# Mutating a nanobody against a DUF86 domain-containing protein

The target was a DUF86 domain-containing protein from the Microgenomates group, and the sequence used may represent a single domain of it.

Target sequence: MAIDKNLIKAKLEELKTAIRKIENMDLTMEMILGDEDIQDLIDRRMQIAIESCIDISTHLSAGLELPRKEYASDVFLLLGENNILSNDIARKMAGAVGLRNILVHEYAEIDYKLAYSDLEAKLKDLKTFGRETIEFLEKH

Starting nanobody (VHH): EVQLVESGGGLVQAGGSLRLFCAASGFTIYGTFIAWLRQAPGKRREWVALIFNEYFILYADSVKDRFTISRDNAKNTVSLQMNSLKPEDTAIYFCARPLSGGRYLWGQGTQVTVSS

Co-folded model of the target and the binder:
Amino acid sequence: MAIDKNLIKAKLEELKTAIRKIENMDLTMEMILGDEDIQDLIDRRMQIAIESCIDISTHLSAGLELPRKEYASDVFLLLGENNILSNDIARKMAGAVGLRNILVHEYAEIDYKLAYSDLEAKLKDLKTFGRETIEFLEKH
Amino acid sequence: EVQLVESGGGLVQAGGSLRLFCAASGFTIYGTFIAWLRQAPGKRREWVALIFNEYFILYADSVKDRFTISRDNAKNTVSLQMNSLKPEDTAIYFCARPLSGGRYLWGQGTQVTVSS
Repeated sequence: MAIDKNLIKAKLEELKTAIRKIENMDLTMEMILGDEDIQDLIDRRMQIAIESCIDISTHLSAGLELPRKEYASDVFLLLGENNILSNDIARKMAGAVGLRNILVHEYAEIDYKLAYSDLEAKLKDLKTFGRETIEFLEKH
Repeated sequence: EVQLVESGGGLVQAGGSLRLFCAASGFTIYGTFIAWLRQAPGKRREWVALIFNEYFILYADSVKDRFTISRDNAKNTVSLQMNSLKPEDTAIYFCARPLSGGRYLWGQGTQVTVSS
């Protein structure tokens, strides 16, 4: 299977849009803790952002014929091992799978304060994943 | 049979350390969430720490920097290293697997008592 650059670019646009929508909310933790509609919006937008990254990573791994991994977090780590992503970003994205699983499966009453602690840093990591993906596509 | 079994609880002096263990059977912990919760006398159960993998670990503010959650996938166990213990840490500690819909698979609990 070859890499479909148009598919990846479409997923990168989905990622960019989800991040921009979160940033335009100008969220504070007080707003997140106090408003269920805000919780629903940030949850959905973050889920879209992380799923876009998972889709990109899966497509890259398959197109490069890397070993198949059962878990999304392992696909990110594999991309780090193969120098498609920096190891730092691969590890942060492997952790982001945990957040996505909480958002999708509604596991336990996890404290929103802790789930979205340092939201700015989480968004920066997603942006860096996007940039490293673009850089990889430009060289290959 | 799917179960979680805690061990390692006991009596310890304030400032001391204790390590709890949670052994899972009937499922693999790899790819799942495992949490530690605690219940002090007369209080509601509160979460303490959660692990998905080495890159997604959450701690309650009250234990941050004192407690460390970790897992051993080969032994199918999760541990909670508790340092700088305070009398306020006295509780029954439960290992739990969060399930969909806000439910948990619970262990039986292990008592931790911190004396002044």

Residues are numbered sequentially along each chain, not by an antibody scheme. The site on the target combined a helical surface, including D74 and much of the stretch from R91 to I102, with loop residues at Y71 and from H105 to I110. Helical residues around L114 completed it.

All structures and all changes in binding were computational predictions, and none was checked by experiment. Each step introduced one or more mutations into the running best, initially the starting nanobody, and was compared with it.

## 1. Y30F

Y30F made predicted binding much weaker. In CDR1, Y30 had rested against target Y71 and D74 and formed a hydrogen bond to D74. Phenylalanine preserved the packing but lacked the hydroxyl needed for that bond, which suggested that the polar contact was important. Tyrosine was retained.

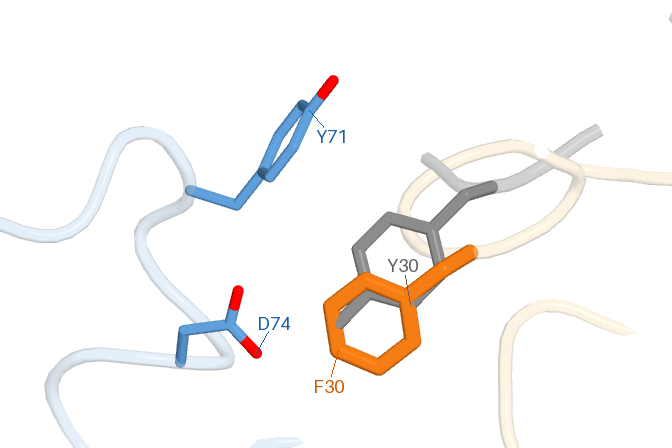
Y30F is shown beside target Y71 and D74, with the old side chain gray, the new one orange and target residues blue. The close-ups each come from a single predicted structure, whose polar contacts are dashed; the text goes by what most predictions agree on, which may be fewer bonds.

## 2. F56L

Computed binding went down sharply with F56L, and the mutation was dropped. The CDR2 phenylalanine had covered target G95, G98, L99 and I102, whereas leucine reached only the glycines. Binder F33 also lost its contact with target N101. Glycines leave a shallow patch on a helix, which a broad ring probably filled better than a smaller, branched side chain.

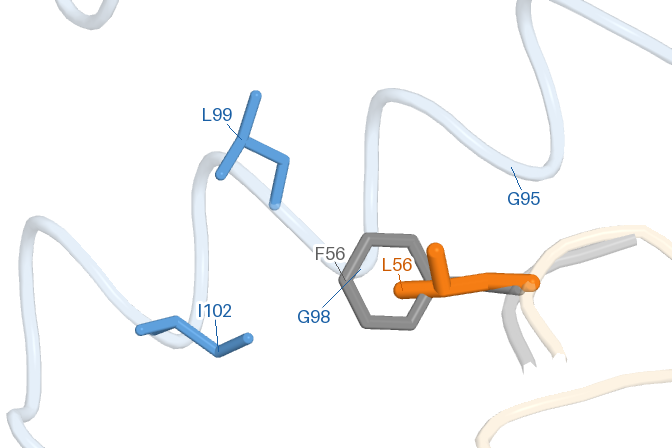
F56L is shown with target G95, G98, L99 and I102.

## 3. Y55V

Y55V was expected to reduce affinity greatly and was not kept. Y55 in CDR2 had lain against target L77 and R91, but the valine variant could not be placed reliably. Valine may have been too short to reach the leucine and the long arginine side chain.

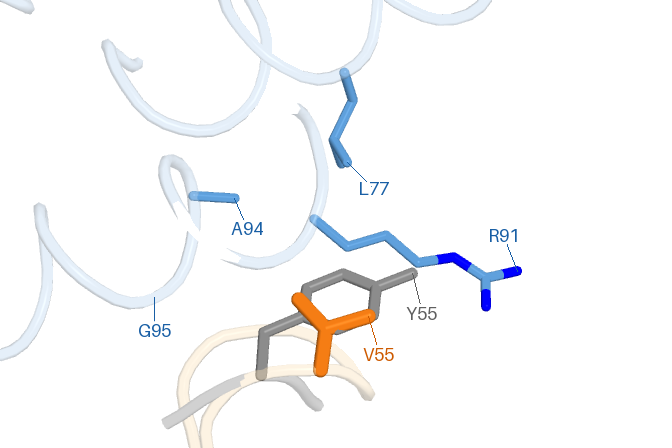
Y55V is shown near target L77, R91, A94 and G95.

## 4. Y59M

With Y59M, predicted binding was essentially unchanged. Both tyrosine and methionine at this CDR2 position only grazed target L114, consistent with a peripheral role. The running best kept Y59.

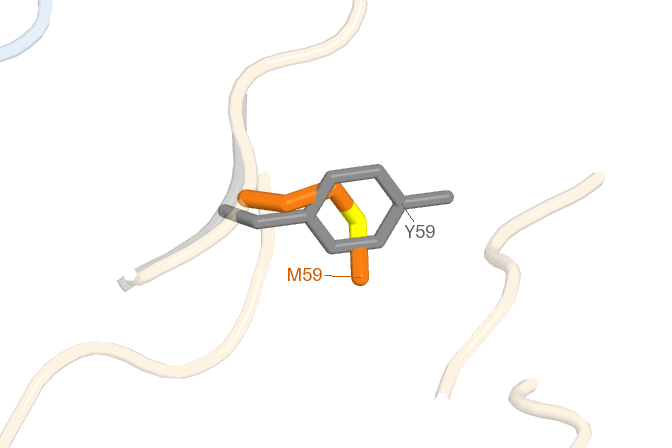
Y59M is shown with no target residue close enough to be drawn.

## 5. F52L/L99E/S100R

Predicted binding was weaker for F52L/L99E/S100R, and the set was discarded. In CDR2, F52 had packed against target V97 and G98, while leucine made only slight contact with G98 and N101. In CDR3, E99 remained as marginal as the leucine it replaced, but R100 settled against target H105 and Y107 and hydrogen-bonded to H105. Lost aromatic packing may have outweighed that gain, although this step did not separate the mutations.

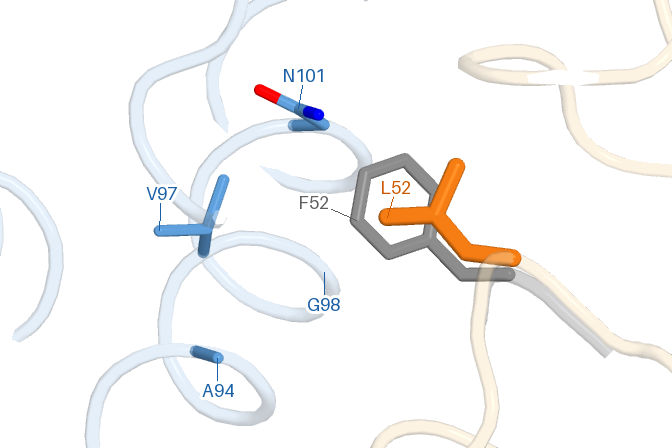
F52L is shown with target A94, V97, G98 and N101.

## 6. F56H/L58W/Y59W

F56H/L58W/Y59W sent computed binding far down and was rejected. In CDR2, a smaller, more polar ring replaced the phenylalanine covering the target's glycine patch. Bulky tryptophans replaced L58, which had brushed target I110 and L114, and Y59, which had brushed L114. No dependable binding geometry emerged, so poorer coverage and crowding both remained possible causes.

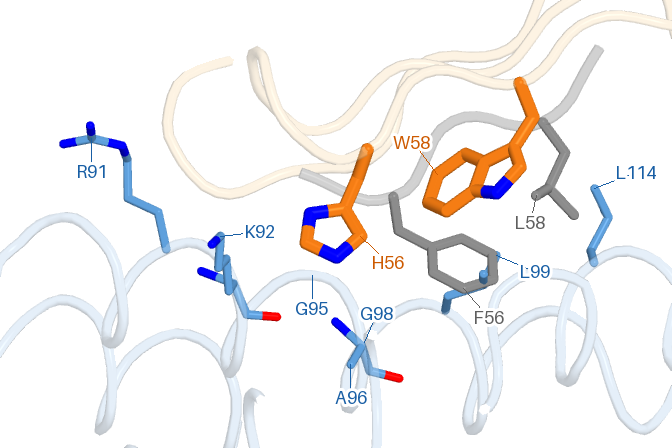
F56H and L58W are shown among target residues including R91, G95, G98, L99 and L114.

## 7. F52L

On its own, F52L gave much weaker predicted binding, so F52 stayed. The ring had sat against target V97 and G98, and without it the nanobody's placement became uncertain. This supported a need for a broad side chain against the helix. The loss had been milder in step 5, so the accompanying CDR3 mutations may have partly compensated there.

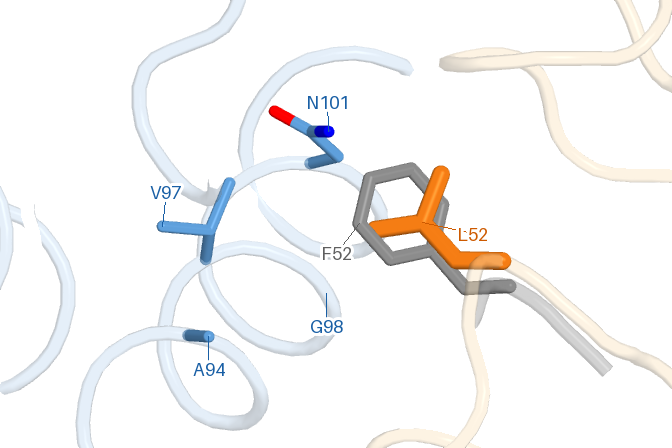
The single mutation F52L is shown beside target A94, V97, G98 and N101.

## 8. T28S/P98L/S100K

Predicted binding was stronger with T28S/P98L/S100K, which became the running best. Position 28 in CDR1 had no consistent target contact before or after. In CDR3, L98 lay against target Y107 as proline had, and K100 packed against target H105, which serine had scarcely reached. The longer lysine or a loop freed from proline's constraint could have helped, but neither was tested alone.

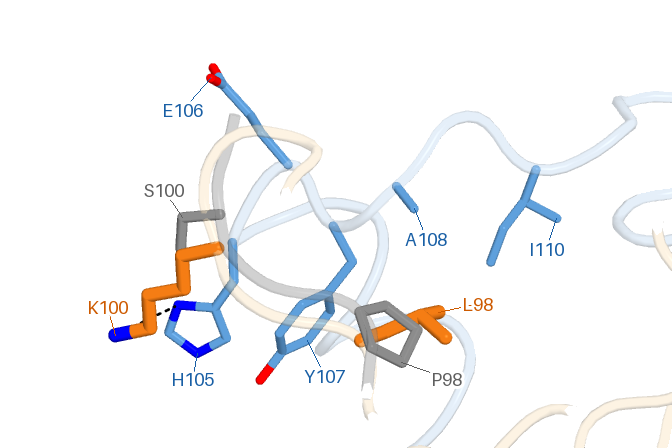
S100K and P98L are shown with target H105, E106, Y107, A108 and I110.

## 9. N53D

A large reduction in affinity was expected from N53D, and it was not carried forward. N53 in CDR2 had hydrogen-bonded to the backbone of target A94, whereas the aspartate variant had no well-defined position on the target. Aspartate is similar in size but charged, and it lacks the amide donor. It was probably a poor partner for a backbone carbonyl.

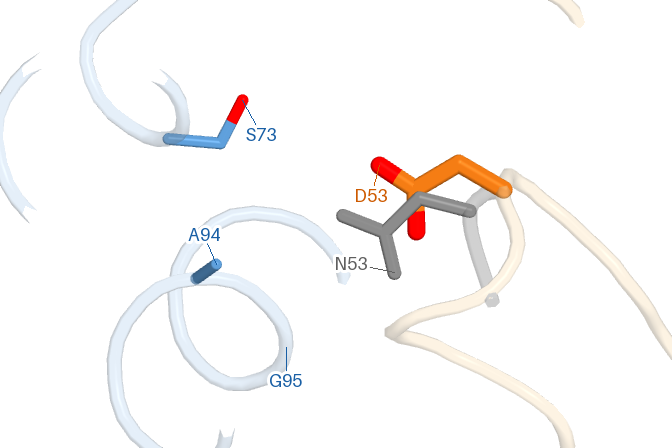
N53D is shown near target S73, A94 and G95.

## 10. G31E

Computed binding went up with G31E, and the mutation joined the running best. The CDR1 glycine had only skimmed target Y71. Glutamate lay along that ring and formed a hydrogen bond to target S73, while binder Y55 gained contact with target A94. The added side chain appeared to fill unused space and give the serine hydroxyl an acceptor.

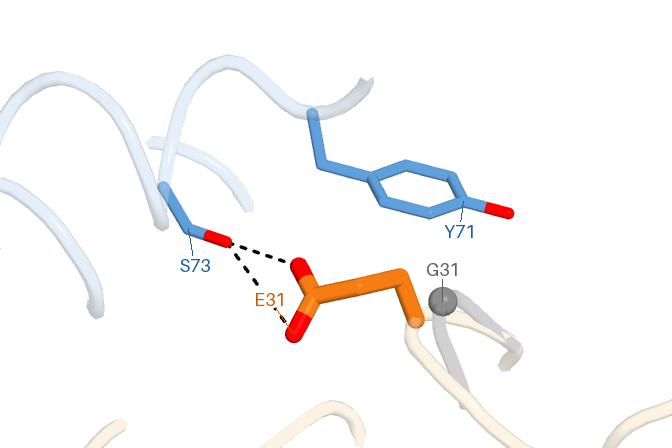
G31E is shown with target Y71 and S73.

## 11. G102N

G102N left computed binding about level and was not adopted. The backbone hydrogen bond between this CDR3 position and target E106 persisted. Asparagine also packed against target A108 and hydrogen-bonded to its backbone. The contacts did not explain why these additions brought no clear benefit.

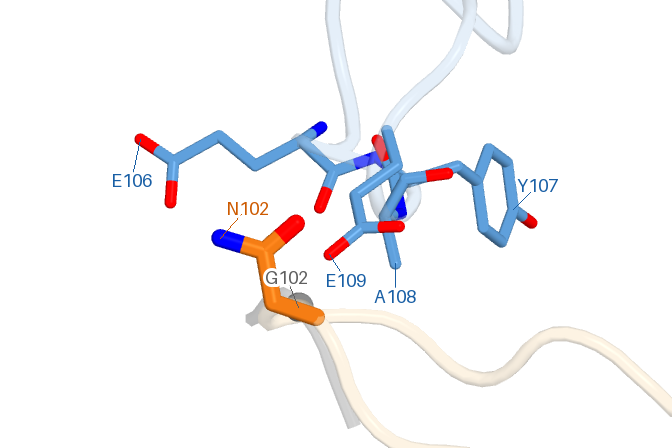
G102N is shown beside target E106, Y107, A108 and E109.

## 12. K100E

After K100E, predicted binding was far weaker, and lysine was retained. K100 in CDR3 had by then been resting against target H105 and Y107. The variant adopted a different pose, with glutamate against target Y71 and hydrogen-bonded to the backbone of A72. The charge reversal may have been unfavorable near a target loop bearing the acidic E106 and E109.

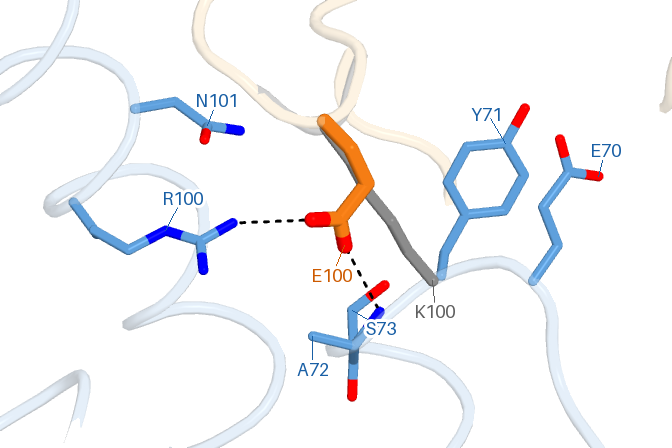
K100E is shown with the old binder laid onto the new pose, near target E70, Y71, A72, S73, R100 and N101.

## 13. Y104T

Y104T was expected to enhance affinity and entered the running best. The CDR3 tyrosine had packed against target A108, whereas threonine only lightly touched A108 and E109. Elsewhere, binder L37, L50 and L58 gained contacts with target E109, I110 and A115, respectively. Binder L58 lost its packing with target L114, binder L98 lost its packing with target Y107, and the salt bridge from binder D61 to target K113 disappeared. Removing the large ring may have let the target loop settle closer to the framework and CDR2.

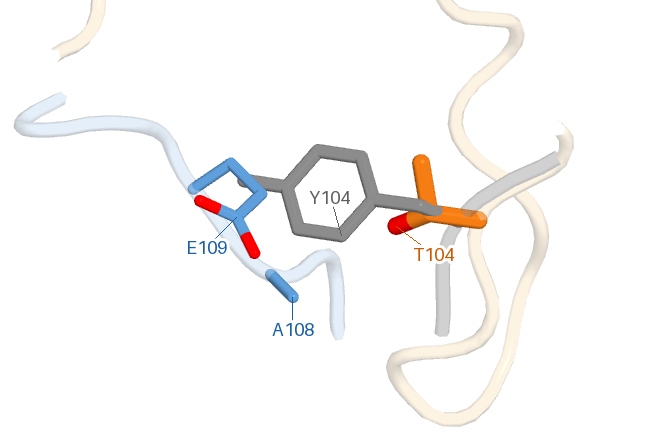
Y104T is shown with target A108 and E109.

## 14. G101R

Little change in affinity was expected from G101R, and glycine stayed. Both residues at this CDR3 position formed a main-chain hydrogen bond with the backbone of target E106. Arginine added no salt bridge, so the position seemed to contribute through its backbone.

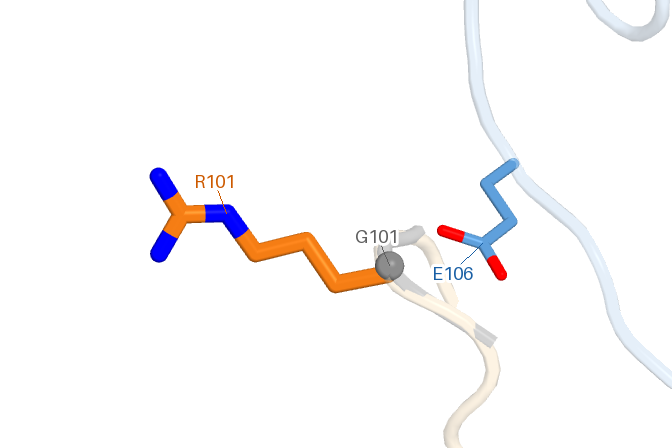
G101R is shown beside target E106.

## 15. L50F/F56L/T104N

Computed binding went down steeply for L50F/F56L/T104N, leaving the running best unchanged. In CDR2, F50 contacted target I110 as leucine had. L56 kept target G95, G98 and L99 and gained L114, but lost I102 and A115, while binder L58 shifted from target A115 to L114.

In CDR3, N104 traded threonine's faint contacts for similarly faint ones with target V104, E106 and Y107. Binder K100 lost contact with target Y107, and binder G102 lost its backbone bond to target E106. Step 2 made F56L a likely contributor, although the other mutations could have added to the loss.

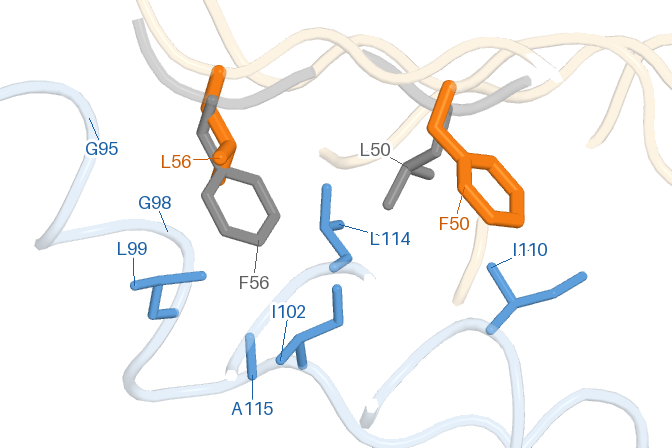
F56L and L50F are shown with target G95, G98, L99, I102, I110, L114 and A115.

## Final design

The overall best design carried T28S/G31E/P98L/S100K/Y104T, from steps 8, 10 and 13. Its predicted binding was much stronger than that of the starting nanobody, and its interface was modelled with confidence.

Final sequence: EVQLVESGGGLVQAGGSLRLFCAASGFSIYETFIAWLRQAPGKRREWVALIFNEYFILYADSVKDRFTISRDNAKNTVSLQMNSLKPEDTAIYFCARLLKGGRTLWGQGTQVTVSS

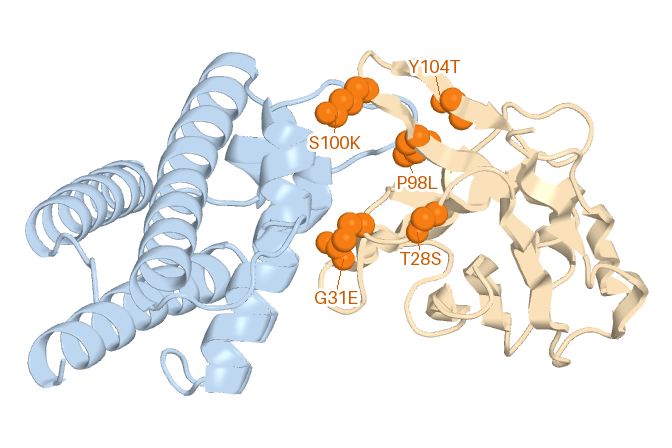
The whole final complex is shown with the target pale blue, the binder pale orange and side chains that differ from the start as orange spheres.

## What the target wants from a binder

The predictions favored broad aromatic side chains against the target's helical face: binder F52 and F56 over the G95–G98 region, and Y55 beside target R91. Binder F33 also covered this face but was never varied. Nearby, they favored specific hydrogen bonds, from binder Y30 to target D74, binder E31 to target S73, and binder N53 to the backbone of target A94.

Along the target's H105–I110 loop, the favored CDR3 had lysine at 100, introduced together with leucine at 98, and a small threonine at 104. Binder positions 101 and 102 paired with target E106 through their backbones, and the larger side chains tried there brought no clear gain.

The predictions argued against replacing the rings at binder positions 52, 55 and 56 with smaller side chains, removing the hydroxyl at 30, or placing an acidic residue at 53 or 100.